A glutamate at the end of a helix, just before a glycine and a phenylalanine, is the landmark of this site on L-fucose mutarotase. The site also takes in a loop bearing a valine and an aspartate, and the hydrophobic tail of the chain. The binder is a helical minibinder of 67 residues.

Target sequence: MLKGIDPLLTPELLMHLCAMGHGEWVAVVDANFTANFLSQGKPVVRIPGHSLERVSRAVLSVLPLAVDVPQPAAFMRVCQSPEGHRTAAQQSVVDLVVAEGFQPEQVEAVERYAFYEKIKGASLIVQSGEGTAYGNALFCKGVILL

Starting binder sequence: SAERQYWIGIARRQIEVYKRRVKILQGKVAAAEANGDSKGAVQALKDKVAKLKREVAKAQRYIARNQ

Here is the predicted structure of the unmutated complex.
């Protein structure tokens, strides 16, 4: 544990988040997600026993969201749901992004199979203990101005 | 140069985002005071506001130096 660092940020998770560059994506996915398959050999870090909200909150506590990407966050849309539909887990992701000073429109609802393609390009997958279906999100790393 | 203008653009968008975050946190300070939260809890929120304001000022200085 480190002073001022969320205790959920393990050494392995911190190492991978720090190694990500500007414009790279990290996924936080549900407990049933096919992370080993979709990682395509890229790192998978497991944080069991914690929700999508809790793990995403820890990640966003150190990861700057990209301000030069129109939608630097995304979640996997529930198939055949009405436009604008969000599960409680997905709403929590939107709320976290808004709490960082972004607008709700900067969180994209991505169709399931398009989401799979997007996650194949991610630099890191964090598998949470989220038990609800479609509890999957993506975040784009921005820059820290020196 | 085009590169300089790109980084000025990044700094301007960061200021916009961080100012919204400051307003959100200031609302949390007001709510914590209204709820009678401890002085320590209120001060911790105020310290976060102050830190973000310093980051805004840093980005503003970056723009001023590079225009």
């Amino acid at each position: 544990m480190l002073k001022g660092i969320d205790p959920l940020l393990t050494p392995e998770l911190l190492m991978h988040l720090c190694a990500m560059g500007h414009g790279e994506w990290v996924a936080v996915v549900d407990a049933n997600f096919t992370a080993n398959f979709l990682s395509q050999g890229k790192p998978v870090v497991r944080i069991p026993g914690h929700s999508l909200e809790r793990v995403s909150r820890a990640v966003l506590s150190v990861l700057p969201l990209a301000v030069d990407v129109p939608q630097p966050a995304a979640f996997m849309r529930v198939c055949q749901s009405p436009e604008g539909h969000r599960t409680a887990a997905q709403q929590s992701v939107v709320d976290l992004v808004v709490a960082e000073g972004f607008q709700p429109e900067q969180v994209e609802a991505v169709e399931r199979y398009a989401f799979y393609e997007k996650i194949k390009g991610a630099s890191l997958i964090v598998q949470s203990g989220e038990g609800t279906a479609y509890g999957n999100a993506l975040f784009c790393k921005g820059v820290i101005l020196l | 140069s085009a590169e300089r203008q790109y980084w000025i653009g990044i700094a301007r968008r960061q200021i916009e985002v961080y100012k919204r975050r400051v307003k959100i946190l200031q609302g949390k300070v007001a709510a914590a005071e209204a709820n009678g939260d401890s002085k320590g809890a209120v001060q911790a929120l105020k310290d976060k506001v102050a830190k973000l304001k310093r980051e805004v000022a840093k980005a503003q200085r970056y723009i001023a130096r590079n225009q």

All structures and binding outcomes here come from computation, and none has been measured.

The binder's first helix supplies most of the starting interface. Its residues Tyr6, Trp7, Ile10, Arg13 and Gln14 meet the target's Val67–Asp68 loop and tail, while Val17, Arg20, Arg21 and Ile24 lie along the target's Ala99–Gln103 segment, which includes the landmark Glu100. Each step makes one mutation in the working design, the best-ranked binder up to that point.

## Step 1: p.Arg13Ile

Binder Arg13, in the first helix, lies against target Val67 and Asp68 and forms a hydrogen bond with the Val67 backbone. According to the structural model, p.Arg13Ile decreases binding to the target, so it is set aside.

Isoleucine touches only Val67, and binder Arg20 loses contact with target Gln103. An aliphatic side chain cannot donate the hydrogen bond, although this comparison does not establish which loss, if any, causes the decline.

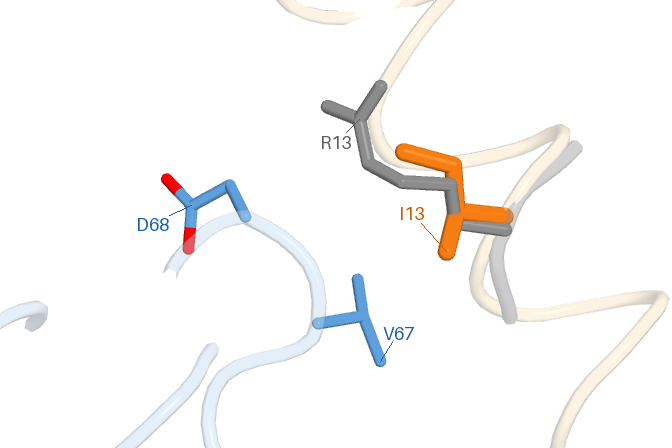
The p.Arg13Ile mutation beside target Val67 and Asp68, with the old side chain in gray, the new one in orange and target residues in blue. Throughout, dashed lines are the polar contacts of just the one model drawn; the text goes by what most predictions agree on, which may be fewer bonds.

## Step 2: p.Gln14Arg

The next binder residue, Gln14, rests against Leu145 in the target's tail. The predicted consequence of p.Gln14Arg is weakened binding, and glutamine stays.

Arginine still reaches Leu145, so the contacts offer no clear explanation. A longer, charged side chain may be harder to accommodate beside this nonpolar surface.

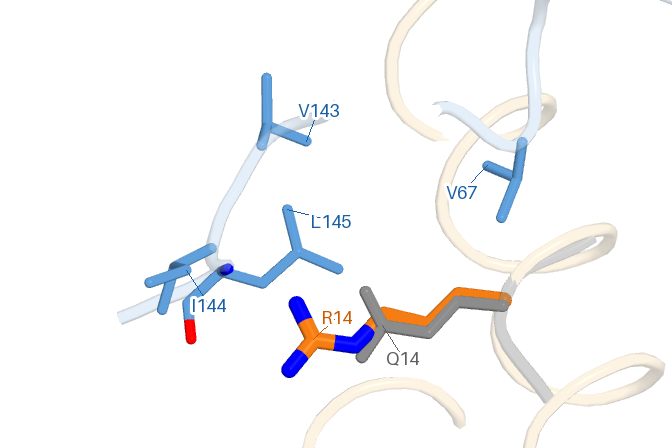
The p.Gln14Arg mutation with target Val67, Val143, Ile144 and Leu145.

## Step 3: p.Gln14Asn

Asparagine keeps the amide of binder Gln14, which touches target Leu145, on a side chain one carbon shorter. The modelled effect of p.Gln14Asn on binding is neutral, and the working design is unchanged.

Asn14 only grazes target Val67 and Leu145, while binder Ile10 gains contact with Leu145. Close packing from position 14 appears dispensable, perhaps because a neighbour can cover the same surface.

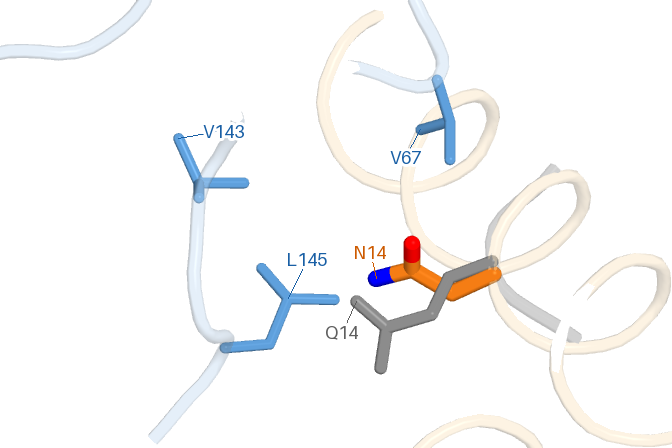
The p.Gln14Asn mutation with target Val67, Val143 and Leu145.

## Step 4: p.Val17Lys

Binder Val17, midway along the first helix, sits against target Gly101 and Phe102. The p.Val17Lys mutation is worth a look, because it is predicted to impair binding. Valine is retained.

Lysine keeps both contacts and adds target Glu100. Binder Tyr6, Trp7 and Gln14 also gain contacts, while Arg20 loses target Gln103. The likely cost is that a flexible, charged chain replaces a compact hydrophobic one beside the phenylalanine.

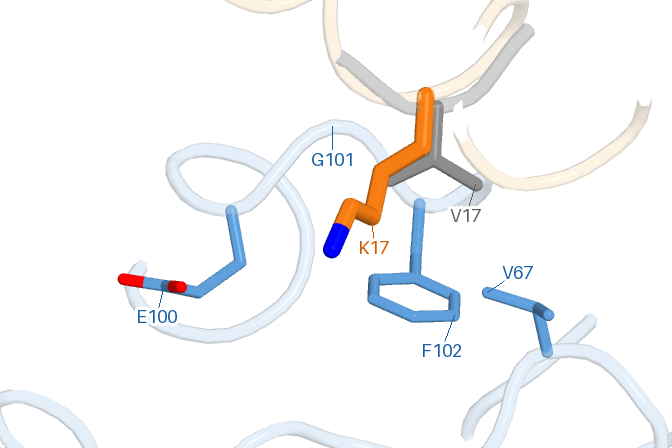
The p.Val17Lys mutation with target Val67, Glu100, Gly101 and Phe102.

## Step 5: p.Gln14Val

A small hydrophobic residue now replaces binder Gln14 against target Leu145. Versus the working design, the p.Gln14Val variant is expected to bind about equally well, and it is not adopted.

Valine touches target Val67 as well as Leu145, but binder Trp7 loses Leu145 and binder Arg20 loses target Gln103. The three substitutions together suggest that position 14 accepts uncharged side chains of modest size, whether polar or not.

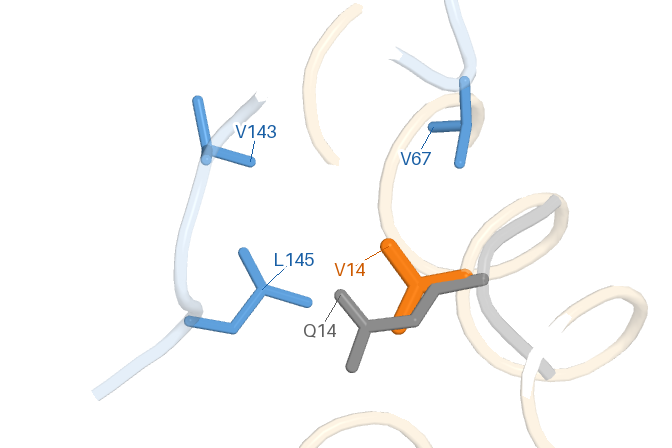
The p.Gln14Val mutation with target Val67, Val143 and Leu145.

## Step 6: p.Ile10Lys

Binder Ile10, in the first helix, covers target Val67 and Asp68. With p.Ile10Lys, predicted binding ranks below that of the working design, so isoleucine remains.

Lysine forms a salt bridge with Asp68 and reaches target Val143, but leaves Val67. Binder Tyr6 loses its hydrogen bond to Asp68, and binder Arg20 parts from target Gln103. The new charge pair probably fails to repay the lost nonpolar contact and hydrogen bond.

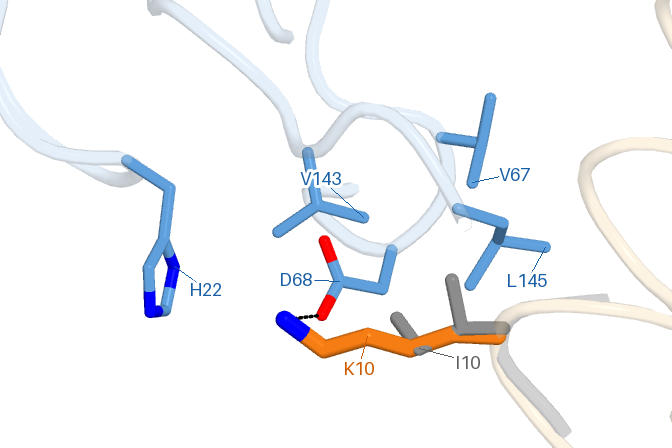
The p.Ile10Lys mutation with target His22, Val67, Asp68, Val143 and Leu145.

## Step 7: p.Arg21Lys

Binder Arg21, in the first helix, lies against target Glu100 and forms a salt bridge with it. According to the structural model, p.Arg21Lys increases binding to the target, and it enters the working design.

Lysine preserves both interactions, while binder Trp7 loses contact with target Leu145, so the contacts do not explain the gain. The shorter side chain and more compact charge may simply fit this glutamate better.

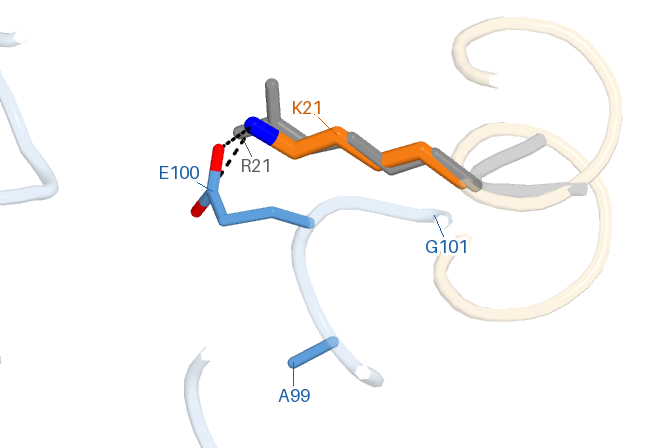
The p.Arg21Lys mutation with target Ala99, Glu100 and Gly101.

## Step 8: p.Ile10Val

Valine trims one carbon from binder Ile10, which touches target Val67 and Asp68. The computed consequence of p.Ile10Val is preserved binding, and the working design keeps isoleucine.

Val10 holds only Asp68, and binder Gln14 loses target Leu145. Meanwhile, binder Tyr6 settles against Asp68 and binder Trp7 reaches target His22. These shifts may offset one another, and unlike lysine, valine keeps the position nonpolar.

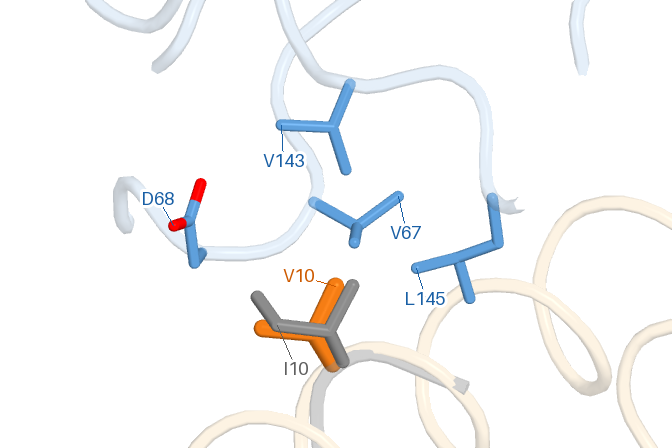
The p.Ile10Val mutation with target Val67, Asp68, Val143 and Leu145.

## Step 9: p.Lys58Gln

In the working design, Lys58 reaches from the second helix to the target's last residue, Leu146. The predicted effect of p.Lys58Gln on binding is neutral, so lysine stays.

Glutamine keeps that contact and adds a hydrogen bond to the backbone of target Leu145, a residue that binder Trp7 also regains. A hydrogen bond at an exposed chain end may be worth little, since water can satisfy the same groups.

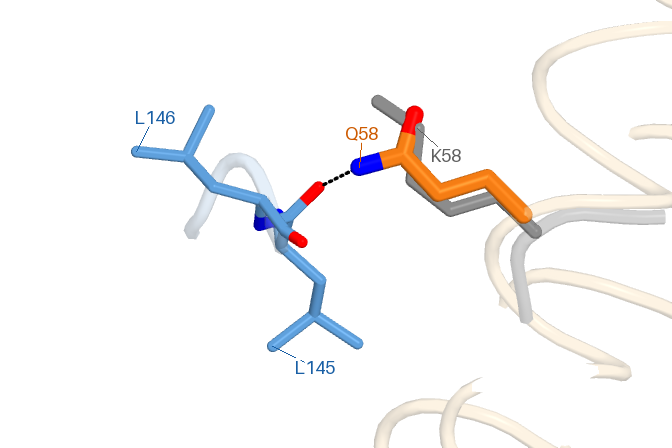
The p.Lys58Gln mutation with target Leu145 and Leu146.

## Step 10: p.Arg13Pro

Proline replaces binder Arg13, which touches target Val67 and Asp68 and donates a hydrogen bond to the Val67 backbone. With p.Arg13Pro, the binder ranks alongside the working design in predicted binding, and the mutation is not carried forward.

Like isoleucine, proline touches only Val67, so the missing hydrogen bond cannot alone explain step 1. Binder Tyr6 switches its hydrogen bond from target Asp68 to His22, binder Ile10 moves from target Val67 to Val143, and binder Trp7 replaces Gln14 against target Leu145. Proline usually disturbs a helix, but here the rearrangement may compensate.

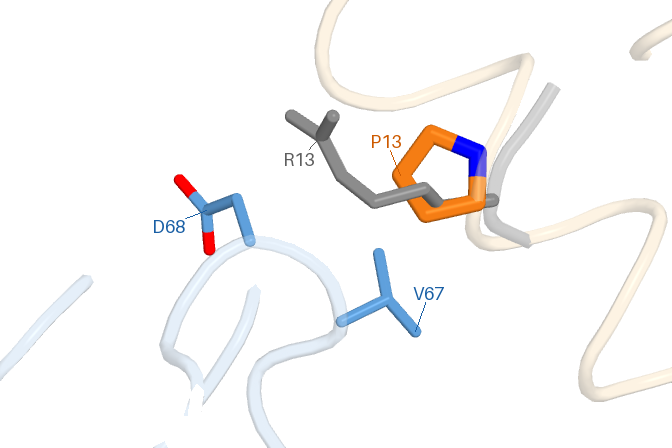
The p.Arg13Pro mutation with target Val67 and Asp68.

## Step 11: p.Glu55Arg

Binder Glu55, in the second helix, has no lasting contact with the target. According to the structural model, the charge reversal p.Glu55Arg leaves binding essentially unaffected, and glutamate is retained.

Arginine finds no stable partner either, although binder Trp7 regains target Leu145. Charge at this position seems to matter little.

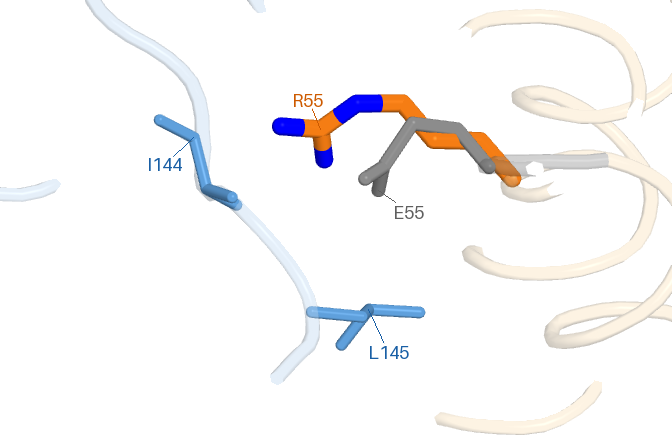
The p.Glu55Arg mutation with target Ile144 and Leu145.

## Step 12: p.Ala59Asn

One turn further along, binder Ala59 also makes no consistent contact with the target. The p.Ala59Asn mutation deserves attention, because it improves modelled binding. It joins Lys21 in the working design.

Asparagine merely brushes target Leu145. However, binder Trp7 gains target His22 and Leu145, and binder Tyr6 leans on target Asp68, while binder Gln14 loses Leu145. The benefit may be indirect, though similar shifts accompany the neutral result in step 8.

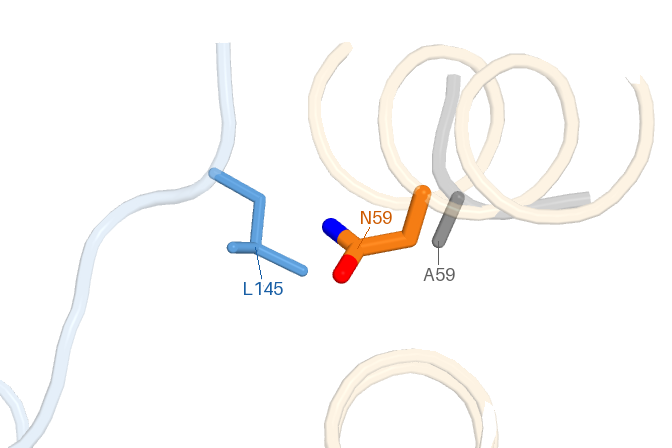
The p.Ala59Asn mutation with target Leu145.

## Step 13: p.Lys21Ile

Binder Lys21 lies against target Glu100 and pairs with its charge. Versus the working design, the p.Lys21Ile variant is predicted to bind far worse, and lysine stays.

Isoleucine still touches Glu100 but cannot form the salt bridge, and binder Ile24 loses target Ala99. Since arginine and lysine both make the bridge, the likely penalty comes from placing a nonpolar group against a carboxylate left without its partner.

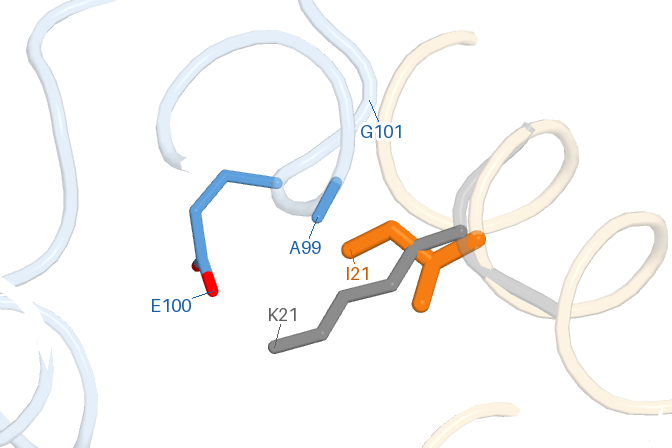
The p.Lys21Ile mutation with target Ala99, Glu100 and Gly101.

## Step 14: p.Val17Arg

Arginine takes the place of binder Val17 against target Gly101 and Phe102. The predicted consequence of p.Val17Arg is greatly weakened binding, so it is rejected.

Arg17 keeps both contacts and engages target Glu100 through packing, a salt bridge and a backbone hydrogen bond. Binder Ile10 and Lys58 gain contacts with the target's tail, while binder Ile24 loses target Ala99. As with lysine, added contacts do not help, probably because a long, charged side chain fits poorly where the helix lies close to the target.

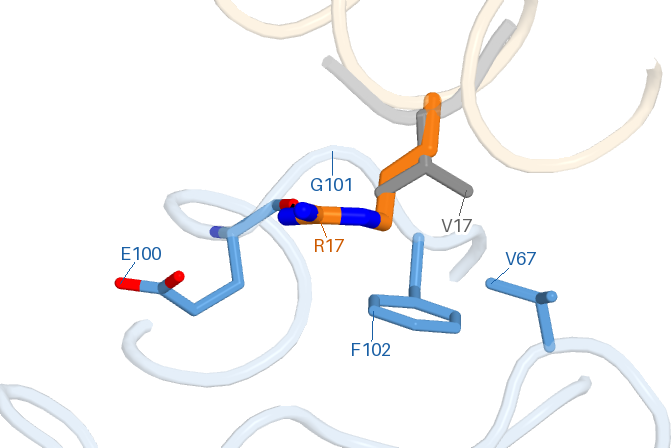
The p.Val17Arg mutation with target Val67, Glu100, Gly101 and Phe102.

## Step 15: p.Lys23Arg

Binder Lys23 belongs to the first helix but does not engage the target. The computed effect of p.Lys23Arg on binding is neutral, and the working design is unchanged.

Arginine likewise stays clear of the target. Exchanging one positive residue for another outside the interface presumably alters little.

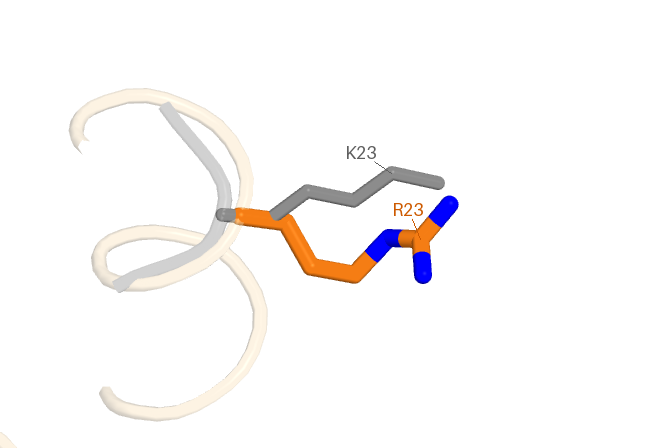
The p.Lys23Arg mutation, with no target residue near enough to be drawn.

## Step 16: p.Arg20Tyr

Binder Arg20, in the first helix, rests on target Gly101 and forms a hydrogen bond with its backbone. With p.Arg20Tyr, expected binding falls below that of the working design, and arginine remains.

Tyrosine keeps the contact but loses the hydrogen bond. Its rigid ring probably cannot bring a donor to the backbone carbonyl as the flexible arginine does.

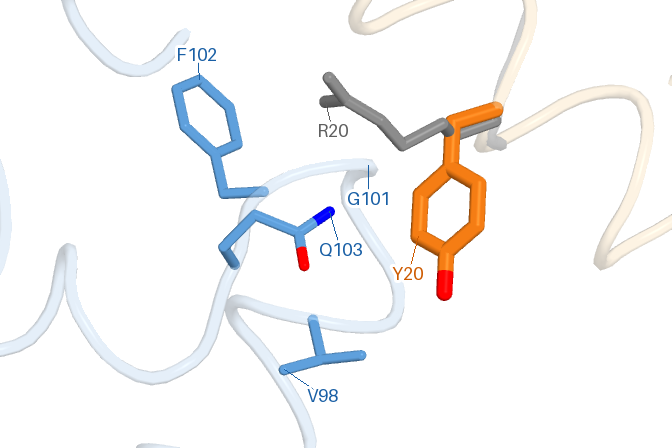
The p.Arg20Tyr mutation with target Val98, Gly101, Phe102 and Gln103.

## Step 17: p.Leu52Thr

Binder Leu52, in the second helix, makes no persistent contact with the target. According to the structural model, p.Leu52Thr increases binding, and it is carried forward.

The smaller, more polar threonine also stays off the target, and binder Tyr6 loses its packing against target Asp68 while keeping the hydrogen bond. These contacts do not account for the gain, which might reflect a change in how the two helices sit together.

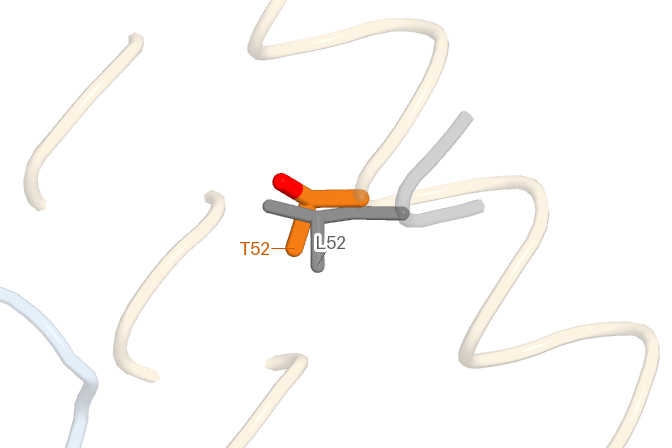
The p.Leu52Thr mutation, with no target residue near enough to be drawn.

## The resulting design

The best design overall combines p.Arg21Lys, p.Leu52Thr and p.Ala59Asn. It is predicted to bind far better than the starting design, and its interface is modelled with confidence.

Final binder sequence: SAERQYWIGIARRQIEVYKRKVKILQGKVAAAEANGDSKGAVQALKDKVAKTKREVAKNQRYIARNQ

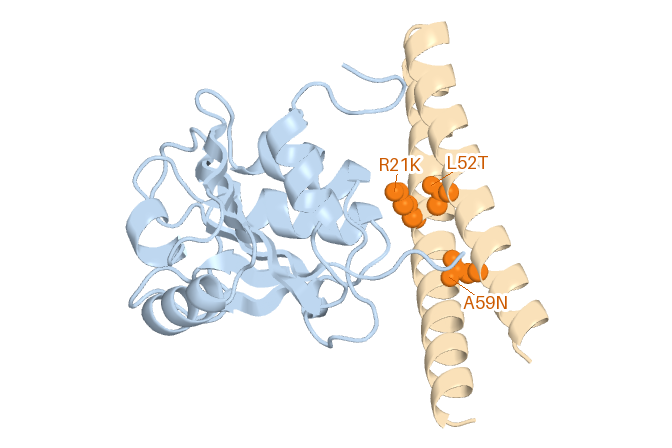
The whole final complex, with the target in pale blue, the binder in pale orange and the side chains that differ from the start as orange spheres.

## What this target wants from a binder

The predictions favor a helix that spans two patches. At the first, they favor a positive residue at binder position 21 to pair with target Glu100, with lysine ahead of arginine. They also favor compact, nonpolar Val17 against target Gly101 and Phe102, and Arg20 as a donor to the Gly101 backbone.

At the second patch, binder Tyr6 forms a hydrogen bond with target Asp68, and binder Trp7 covers target His22, Val143 and Leu145, though neither is tested by mutation. The predictions favor isoleucine or valine at position 10 and a modest, uncharged residue at 14. Position 13 follows no simple rule, since proline matches arginine while isoleucine falls short.

The second helix meets the target's tail in the final model, with binder Tyr62 against Leu145 and binder Arg65 hydrogen-bonded to the Leu146 backbone. Binder Thr52 and Asn59 are favored despite little or no direct contact.

The predictions argue against long, positive side chains at binder positions 10, 14 and 17, even where these add a salt bridge. They also argue against giving up the hydrogen bond from position 20 or the positive charge at position 21.